# Mutating an antibody Fv against a HipA N-terminal subdomain protein

The target is a HipA N-terminal subdomain 1 domain-containing protein from Kosmotogaceae.

Target sequence: MRKAVLYYRAEPDRKIPIGFLVFDGKHYSFEYDETALKNSETSSLIDILPFSRQTVTYSNKLFPFFSRRLPDKKRRDYHTILDRFGIRNNAELELLFVNNGRLPTDNFEITEIR

Starting Fv, numbered sequentially along each chain: VH: DVQLQESGPSLVKPSQTLSLTCSVTGDSVTNGPWSWIRKFPGNRLEYMGYVFGKRMRDYNPSLKSRISITRDTSKNQYYLDLNSVTTEDTATYYCANNNDDYWGQGTLVTVSA VL: DIVLTQSPATLSVTPGNSVSLSCRASQSIIFRVHWYQQKSHESPRLLIKYALILESGIPSRFRGRGRGTRFRLSINSVETEDFGMYFCQQSNSYPLTFGGGTKLEIK

Computed backbone of the complex, before any changes:
Amino acid sequence: MRKAVLYYRAEPDRKIPIGFLVFDGKHYSFEYDETALKNSETSSLIDILPFSRQTVTYSNKLFPFFSRRLPDKKRRDYHTILDRFGIRNNAELELLFVNNGRLPTDNFEITEIR
Amino acid sequence: DVQLQESGPSLVKPSQTLSLTCSVTGDSVTNGPWSWIRKFPGNRLEYMGYVFGKRMRDYNPSLKSRISITRDTSKNQYYLDLNSVTTEDTATYYCANNNDDYWGQGTLVTVSA
Amino acid sequence: DIVLTQSPATLSVTPGNSVSLSCRASQSIIFRVHWYQQKSHESPRLLIKYALILESGIPSRFRGRGRGTRFRLSINSVETEDFGMYFCQQSNSYPLTFGGGTKLEIK
Repeated sequence: MRKAVLYYRAEPDRKIPIGFLVFDGKHYSFEYDETALKNSETSSLIDILPFSRQTVTYSNKLFPFFSRRLPDKKRRDYHTILDRFGIRNNAELELLFVNNGRLPTDNFEITEIR
Repeated sequence: DVQLQESGPSLVKPSQTLSLTCSVTGDSVTNGPWSWIRKFPGNRLEYMGYVFGKRMRDYNPSLKSRISITRDTSKNQYYLDLNSVTTEDTATYYCANNNDDYWGQGTLVTVSA
Repeated sequence: DIVLTQSPATLSVTPGNSVSLSCRASQSIIFRVHWYQQKSHESPRLLIKYALILESGIPSRFRGRGRGTRFRLSINSVETEDFGMYFCQQSNSYPLTFGGGTKLEIK
């Protein structure tokens, strides 16, 4: 079972937990952190995210919110990245975690619980 | 600057409950994960478990139902309760967020009659 | 549980020489190993995560390598502040486990 935290970087040195991504070997699940649901700073941010506020969201595939953070498979350096870390199959979670799922266009970060 | 500090008894009798507190400053205990890790005599480390949010807990199965890790957001603290201790639970106990590499200084707890 | 076997248990070295510490996993953990240093009377400190990634503020003389079941931590030109215990830790599966450690000591 793999577990990770979705954070929002409210400031360069301050991150706020938003929710939890879990993979049990077959299914992905996402659930918001209860504190984030009640926090005025993060509650409006949550309103624009594609996950249910009331229940755990399940999927057989990595949610698009997370998978869009992965390098494009058409990039020239895609296979170099895989080779650097020895990734052969089921690359999505491994690629997501090694760079914390960061995008230059938003302030989200994903950190595996290790 | 994030700082973690363990507090609690240094001596506990067998069959009692070991209760430790970790006080967190410079970050909110609502952030996480917040772990307990212990170091036995002979330098063996054991990951005991963590608390994160209302429902995220994973405990080392070797500790089974003896362990509970909880938090108090109003005090910005989290806790270890380890029931039915024996002399084999003698160790230095660390509170930590080992993901972000924040550790307390450790507290030695001796279990002895 | 995944067992991590570290060798040697103790490694004696003269400052300025280089060393390599071994961590072997009982099953494949791909690259999900992390290295910690613990000096006498101090808390553990993260050096390397995911086998290869050097933590911010850690000197470049530290280098991780390996994948699958065999991992190494190298220290180029050991300095006096490097002596102490070194632990590998795996995050491949629960429970999270540590290796038994390697003590790096002055020769």

All structures and binding effects here are computed predictions, not measurements.

## Heavy-chain threonine 30 to serine and asparagine 31 to aspartate

In the starting design, Thr30 rests against target Thr35, and Asn31 against target Pro17. Logged both mutations. Predicted affinity: much worse. The mutant cannot be placed reliably on the target, so no contacts explain the drop. The starting design remains the current lead.

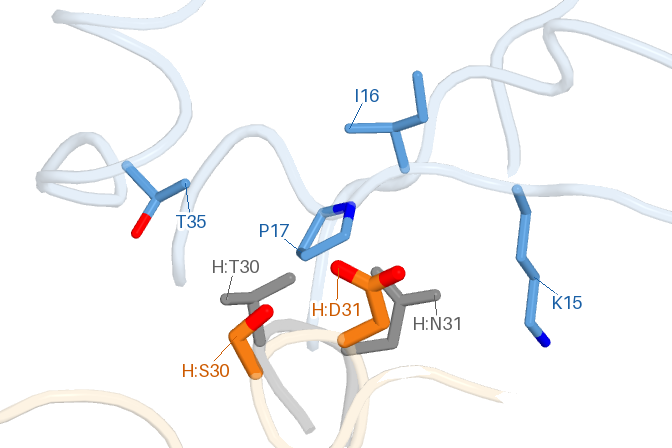
Heavy-chain Thr30 to serine and Asn31 to aspartate (old side chains gray, new orange), with target Lys15, Ile16, Pro17 and Thr35 (blue). Throughout, dashed lines are the polar contacts of just the one model drawn; the text goes by what most predictions agree on, which may be fewer bonds.

## Heavy-chain asparagine 99 to arginine, light-chain tyrosine 50 to phenylalanine

Asn99 hydrogen-bonds to the backbone of target Glu112 and Arg114, and Tyr50 bonds to Glu112. The pair weakens predicted binding and is dropped. Arg99 bonds to target Tyr7 instead, while Phe50, lacking the hydroxyl, holds no lasting contact. Either loss could be responsible.

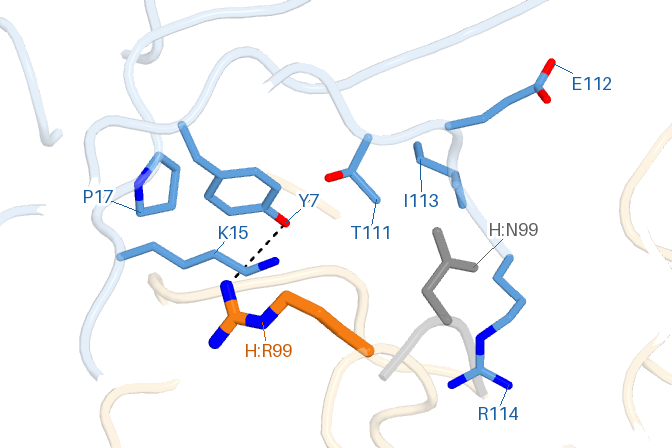
Heavy-chain Asn99 to arginine, with target Tyr7, Glu112 and Arg114.

## Light-chain phenylalanine 31 to isoleucine and asparagine 92 to glycine

Phe31 lies against target Phe85, Ile87, Glu94 and Val98, while Asn92 grazes target Arg2. Modelled binding after these mutations: improved. This mutant becomes the current lead.

Ile31 settles against target Gly86, Ile87 and Glu94, and Gly92 has no stable partner. Light-chain Tyr50 now reaches target Phe97 and Val98, so the smaller residue at 31 may let it cover this hydrophobic helix surface. The glycine could also contribute.

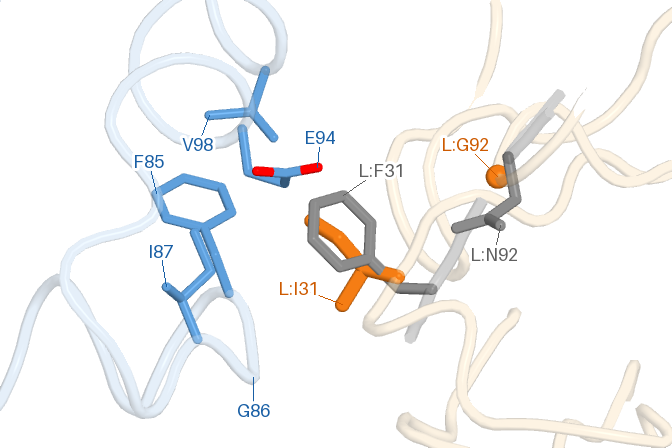
Light-chain Phe31 to isoleucine and Asn92 to glycine, with target Phe85, Gly86, Ile87, Glu94 and Val98.

## Heavy-chain arginine 55 to tyrosine, light-chain arginine 32 to lysine

Arg55 forms a salt bridge with target Glu31. Arg32 forms one with target Glu94 but presses against the target's positive Arg2. Note: these mutations are expected to weaken the complex, and neither is kept. Tyr55 finds no steady partner. Lys32 bridges target Glu94 and Glu112 yet stays near Arg2, so the mutant probably gives up a useful heavy-chain charge pair without relieving the repulsion.

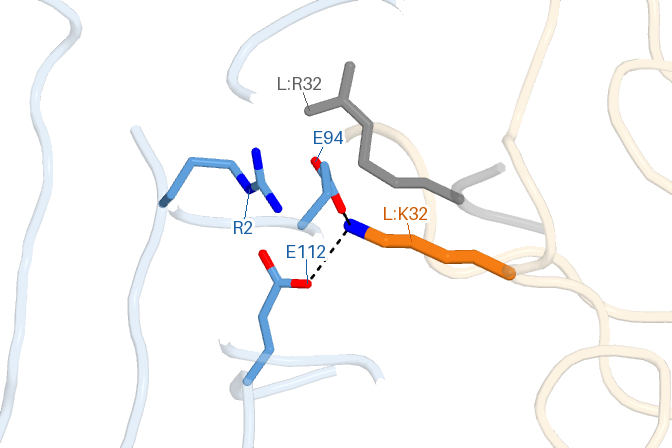
Light-chain Arg32 to lysine, with target Arg2, Glu94 and Glu112.

## Light-chain lysine 49 to glutamine and tyrosine 50 to tryptophan

Framework Lys49 touches target Arg114 despite their like charges. Tyr50 covers target Phe97 and Val98 and bonds to Glu112. In the model, this mutant looks like a worse binder than the current lead. Gln49 only brushes Arg114, and Trp50 meets Phe97 and Glu112 without the hydrogen bond. These losses seem to outweigh any charge relief.

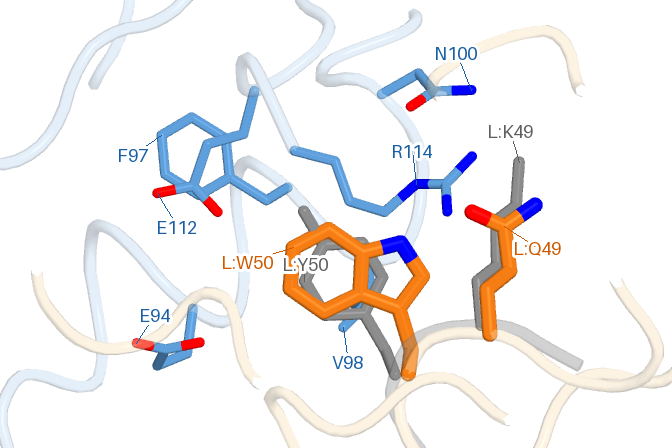
Light-chain Lys49 to glutamine and Tyr50 to tryptophan, with target Phe97, Val98, Glu112 and Arg114.

## Heavy-chain asparagine 31 to alanine and asparagine 98 to leucine

Asn31 touches target Pro17, and Asn98 bonds to the backbone of target Arg114. Logged both mutations. Predicted affinity: about the same, so the current lead stays. Ala31 still meets Pro17, while Leu98 lies against Arg114 and bonds to it through its own backbone. Keeping both partners may explain the tolerance.

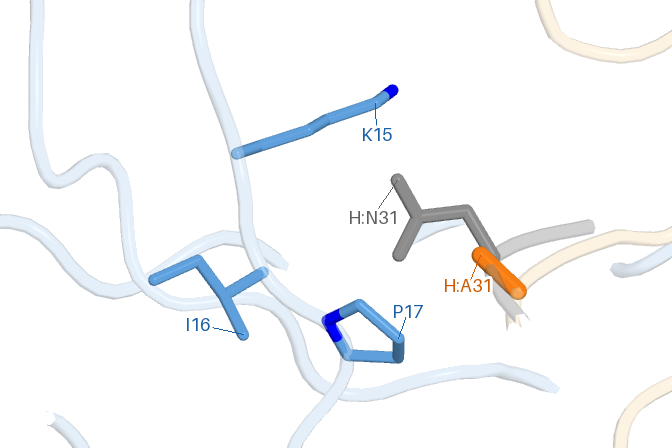
Heavy-chain Asn31 to alanine, with target Lys15, Ile16 and Pro17.

## Heavy-chain aspartate 58 to tyrosine, light-chain serine 91 to glutamate

Asp58 forms a salt bridge with target Lys3, and Ser91 sits against target Arg114. The pair greatly weakens predicted binding and is discarded. No dependable bound structure emerges, so a lost charge pair and crowding near Arg114 are only guesses.

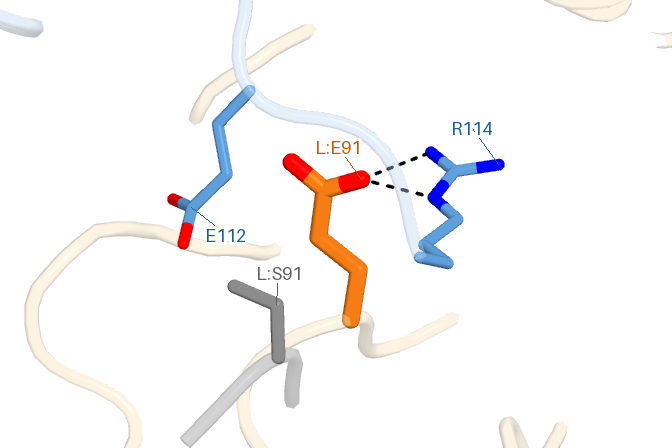
Light-chain Ser91 to glutamate, with target Glu112 and Arg114.

## Heavy-chain aspartate 100 to glutamine, light-chain arginine 32 to tryptophan

Asp100 pairs with target Lys15, and Arg32 with target Glu94, close to Arg2. Computed binding after these mutations: reduced, leaving the current lead in place. Gln100 merely skims target Arg114, while Trp32 spreads over target Arg2, Leu93, Glu94 and Phe97. The added packing apparently cannot replace the lost polar interactions.

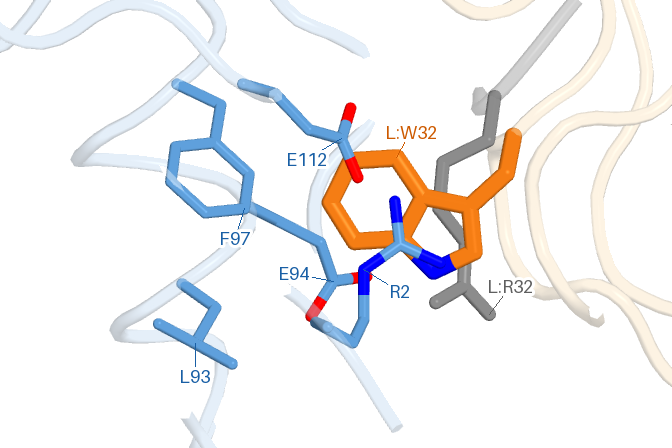
Light-chain Arg32 to tryptophan, with target Arg2, Leu93, Glu94 and Phe97.

## Heavy-chain asparagine 31 to alanine, light-chain isoleucine 31 to tyrosine

Asn31 contacts target Pro17, and Ile31 contacts target Gly86, Ile87 and Glu94. Note: this pair is expected to weaken the complex and is set aside. Ala31 grazes target Tyr7 and Pro17. Tyr31 lies on target Phe85 and Val98, and light-chain Tyr50 loses its helix packing. Since the alanine is tolerated in an earlier mutant, competition between the two rings is the likelier cause.

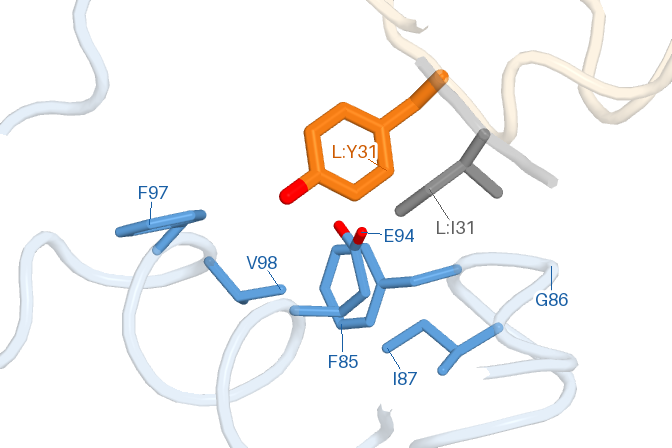
Light-chain Ile31 to tyrosine, with target Phe85, Ile87, Phe97 and Val98.

## Heavy-chain tyrosine 50 to phenylalanine, light-chain arginine 32 to serine

Heavy-chain Tyr50 rests on target Ile113. Arg32 still bridges target Glu94 beside the target's Arg2. Logged both mutations. Predicted affinity: greatly improved. This mutant becomes the current lead.

Ser32 hydrogen-bonds to both Arg2 and Glu94. A small, neutral hydroxyl can donate and accept, which plausibly suits these opposite charges. Phe50 keeps Ile113 and adds target Lys3. Nearby, heavy-chain Arg57 gains a backbone bond to Lys3, and heavy-chain Lys54 and Arg55 engage target Glu34. Neither mutation can be credited alone.

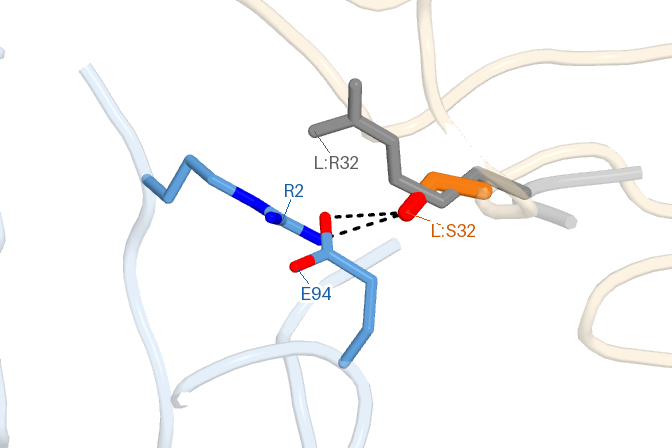
Light-chain Arg32 to serine, with target Arg2 and Glu94.

## Heavy-chain aspartate 100 to glutamate, light-chain tyrosine 50 to alanine

Asp100 now scarcely reaches target Lys15, while Tyr50 holds target Phe97, Val98 and Glu112. The mutations weaken modelled binding and are not kept. The longer Glu100 makes a salt bridge with Lys15, but Ala50 only grazes Val98. Losing the ring and its hydroxyl probably costs more than the bridge returns.

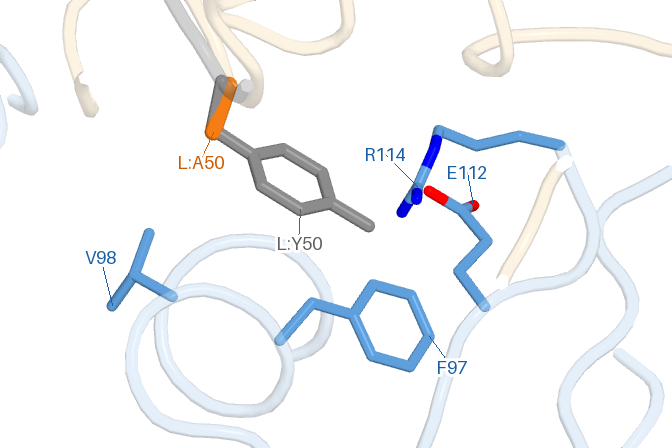
Light-chain Tyr50 to alanine, with target Phe97, Val98 and Glu112.

## Heavy-chain glycine 32 to aspartate and phenylalanine 50 to tryptophan

The Gly32 backbone bonds to target Tyr7, and Phe50 touches target Lys3 and Ile113. This mutant is predicted to be a worse binder than the current lead. Both new residues keep those partners, but heavy-chain Arg57 and Asn98 lose hydrogen bonds to target Lys3 and Arg114, respectively. The added bulk may displace neighboring residues.

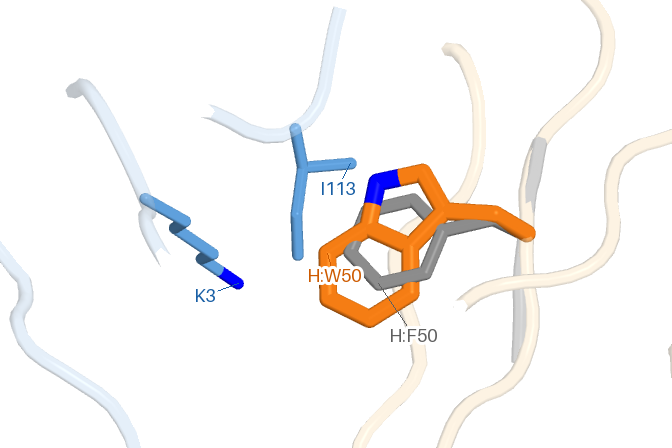
Heavy-chain Phe50 to tryptophan, with target Lys3 and Ile113.

## Heavy-chain asparagine 99 to tryptophan, light-chain glutamine 89 to glutamate

Asn99 bonds to the backbone of target Glu112 and Arg114 and touches Ile113. Gln89 also bonds to the Arg114 backbone. Logged both mutations. Computed affinity: much worse, so the current lead stands. Trp99 covers target Val5, Tyr7, Thr111 and Ile113, and Glu89 hardly reaches Arg114. This end of the target seems to need hydrogen-bond donors matched to its backbone more than extra hydrophobic cover.

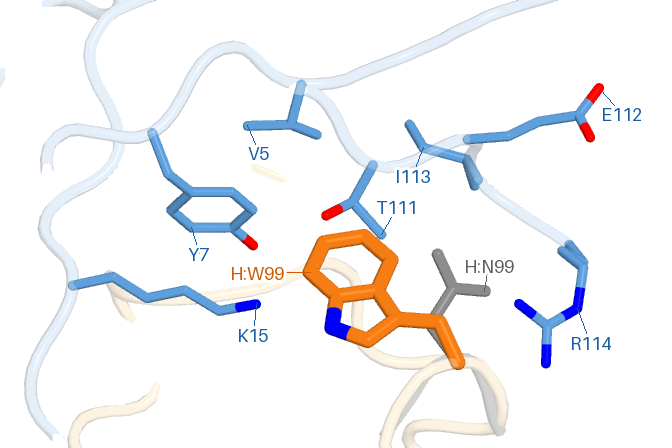
Heavy-chain Asn99 to tryptophan, with target Val5, Tyr7 and Thr111 through Arg114.

## Light-chain tyrosine 50 to valine and serine 93 to arginine

Tyr50 engages target Phe97, Val98 and Glu112, while Ser93 brushes target Met1. The pair sharply weakens predicted binding and is dropped. Val50 keeps only a faint contact with Val98, Arg93 has no stable partner, and light-chain Ser32 loses its bond to target Glu94. Removing the tyrosine may loosen the whole patch, though the arginine could share the blame.

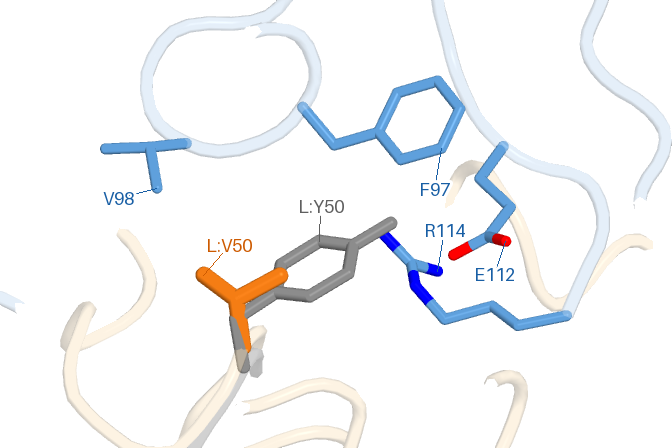
Light-chain Tyr50 to valine, with target Phe97, Val98 and Glu112.

## Heavy-chain lysine 54 to arginine, light-chain serine 32 to glutamine

Lys54 lies against target Glu34, and Ser32 bonds to target Arg2 and Glu94. Modelled binding after these mutations: reduced, so neither carries forward. Arg54 gains a salt bridge with Glu34 as heavy-chain Arg55 loses its own. Gln32 touches Glu94 but bonds to target Glu112, suggesting it is too long to reproduce serine's bonds.

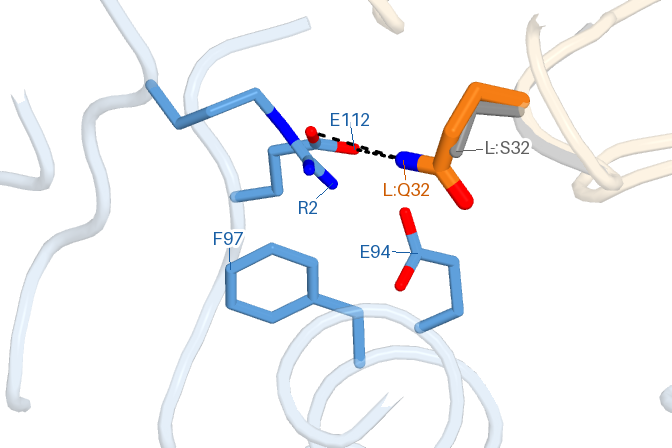
Light-chain Ser32 to glutamine, with target Arg2, Glu94 and Glu112.

## Heavy-chain arginine 57 to phenylalanine, light-chain leucine 52 to serine

Arg57 bonds through its backbone to target Lys3, and Leu52 rests on target Phe85. Note: these mutations are expected to strengthen the complex. The mutant becomes the current lead. Phe57 keeps the backbone bond, Ser52 makes no lasting contact, and heavy-chain Lys54 and Arg55 release target Glu34. The contacts do not explain the gain.

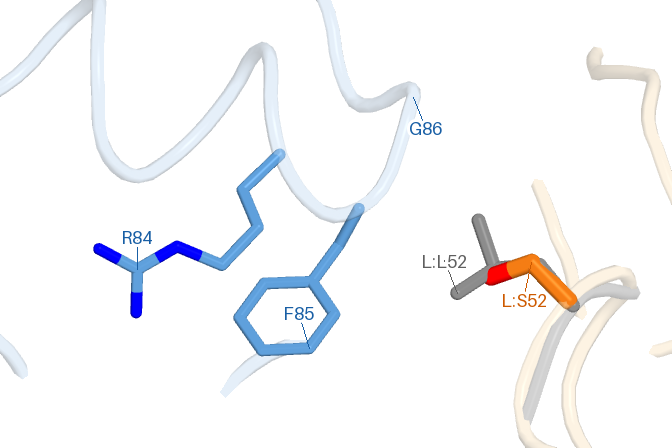
Light-chain Leu52 to serine, with target Arg84, Phe85 and Gly86.

## Light-chain isoleucine 30 to valine and isoleucine 53 to leucine

Ile30 touches target Ala91 and Glu94, and Ile53 touches target Phe85 and Val98. In the model, this mutant looks neither better nor worse than the current lead, which is retained. Val30 keeps only Glu94, while Leu53 keeps both partners. Similar aliphatic side chains appear to serve about equally here.

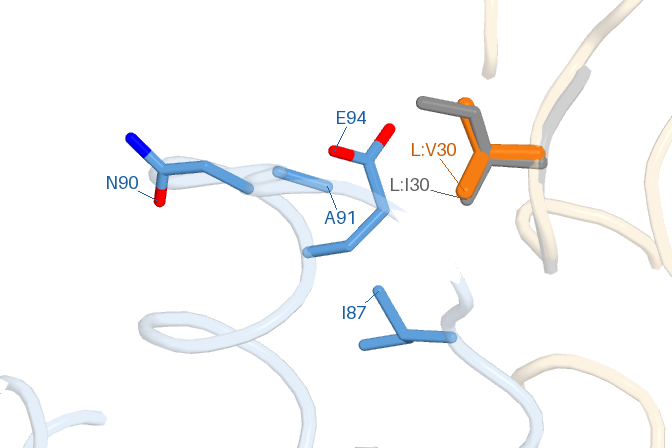
Light-chain Ile30 to valine, with target Ile87, Asn90, Ala91 and Glu94.

## Heavy-chain threonine 30 to isoleucine and phenylalanine 50 to proline

Thr30 skims target Pro17, and Phe50 lies against target Lys3 and Ile113. Logged both mutations. Predicted affinity: much worse. Ile30 picks up target Thr35, but Pro50 holds no contact, and heavy-chain Phe57 and light-chain Tyr94 lose backbone bonds to the target. Proline removes the aromatic ring and may also distort the local backbone.

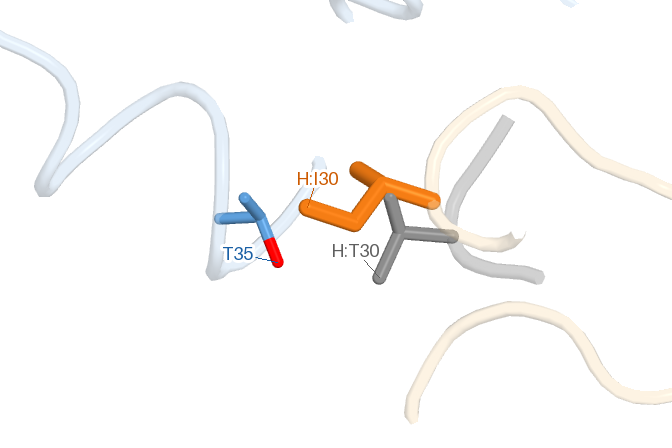
Heavy-chain Thr30 to isoleucine, with target Thr35.

## The final design and what the target favors

The best design carries heavy-chain Phe50 and Phe57 with light-chain Ile31, Ser32, Ser52 and Gly92. It is predicted to bind far better than the start, with a confidently modelled interface.

Final sequence: VH: DVQLQESGPSLVKPSQTLSLTCSVTGDSVTNGPWSWIRKFPGNRLEYMGFVFGKRMFDYNPSLKSRISITRDTSKNQYYLDLNSVTTEDTATYYCANNNDDYWGQGTLVTVSA VL: DIVLTQSPATLSVTPGNSVSLSCRASQSIIISVHWYQQKSHESPRLLIKYASILESGIPSRFRGRGRGTRFRLSINSVETEDFGMYFCQQSGSYPLTFGGGTKLEIK

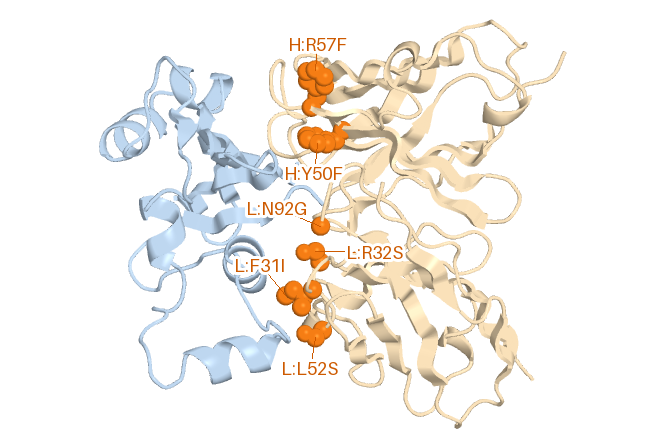
The final complex, with the target pale blue, the binder pale orange and the mutated side chains as orange spheres.

At the target's end, Glu112 through Arg114, the predictions favor amides that bond to the backbone, especially heavy-chain Asn99 and light-chain Gln89. On the neighboring strands they favor aromatic packing, with heavy-chain Phe50 on target Lys3 and Ile113, and the untested heavy-chain Phe52 on target Val5, Pro17 and Phe20. Heavy-chain Arg55 and Asp100 supply complementary charges for target Glu31 and Lys15.

Around the target's Glu94 to Val98 helix, the favored light chain has an aliphatic residue at 31, a small neutral hydroxyl at 32, and tyrosine at 50 for both packing and hydrogen bonding.

Because the mutations come in pairs, single-position lessons remain inferences. The predictions argue against replacing light-chain Tyr50 or heavy-chain Asn99, aromatic rings at light-chain 31, long or positive side chains at light-chain 32, and tryptophan or proline at heavy-chain 50. They repeatedly disfavor adding bulk at the expense of existing hydrogen bonds.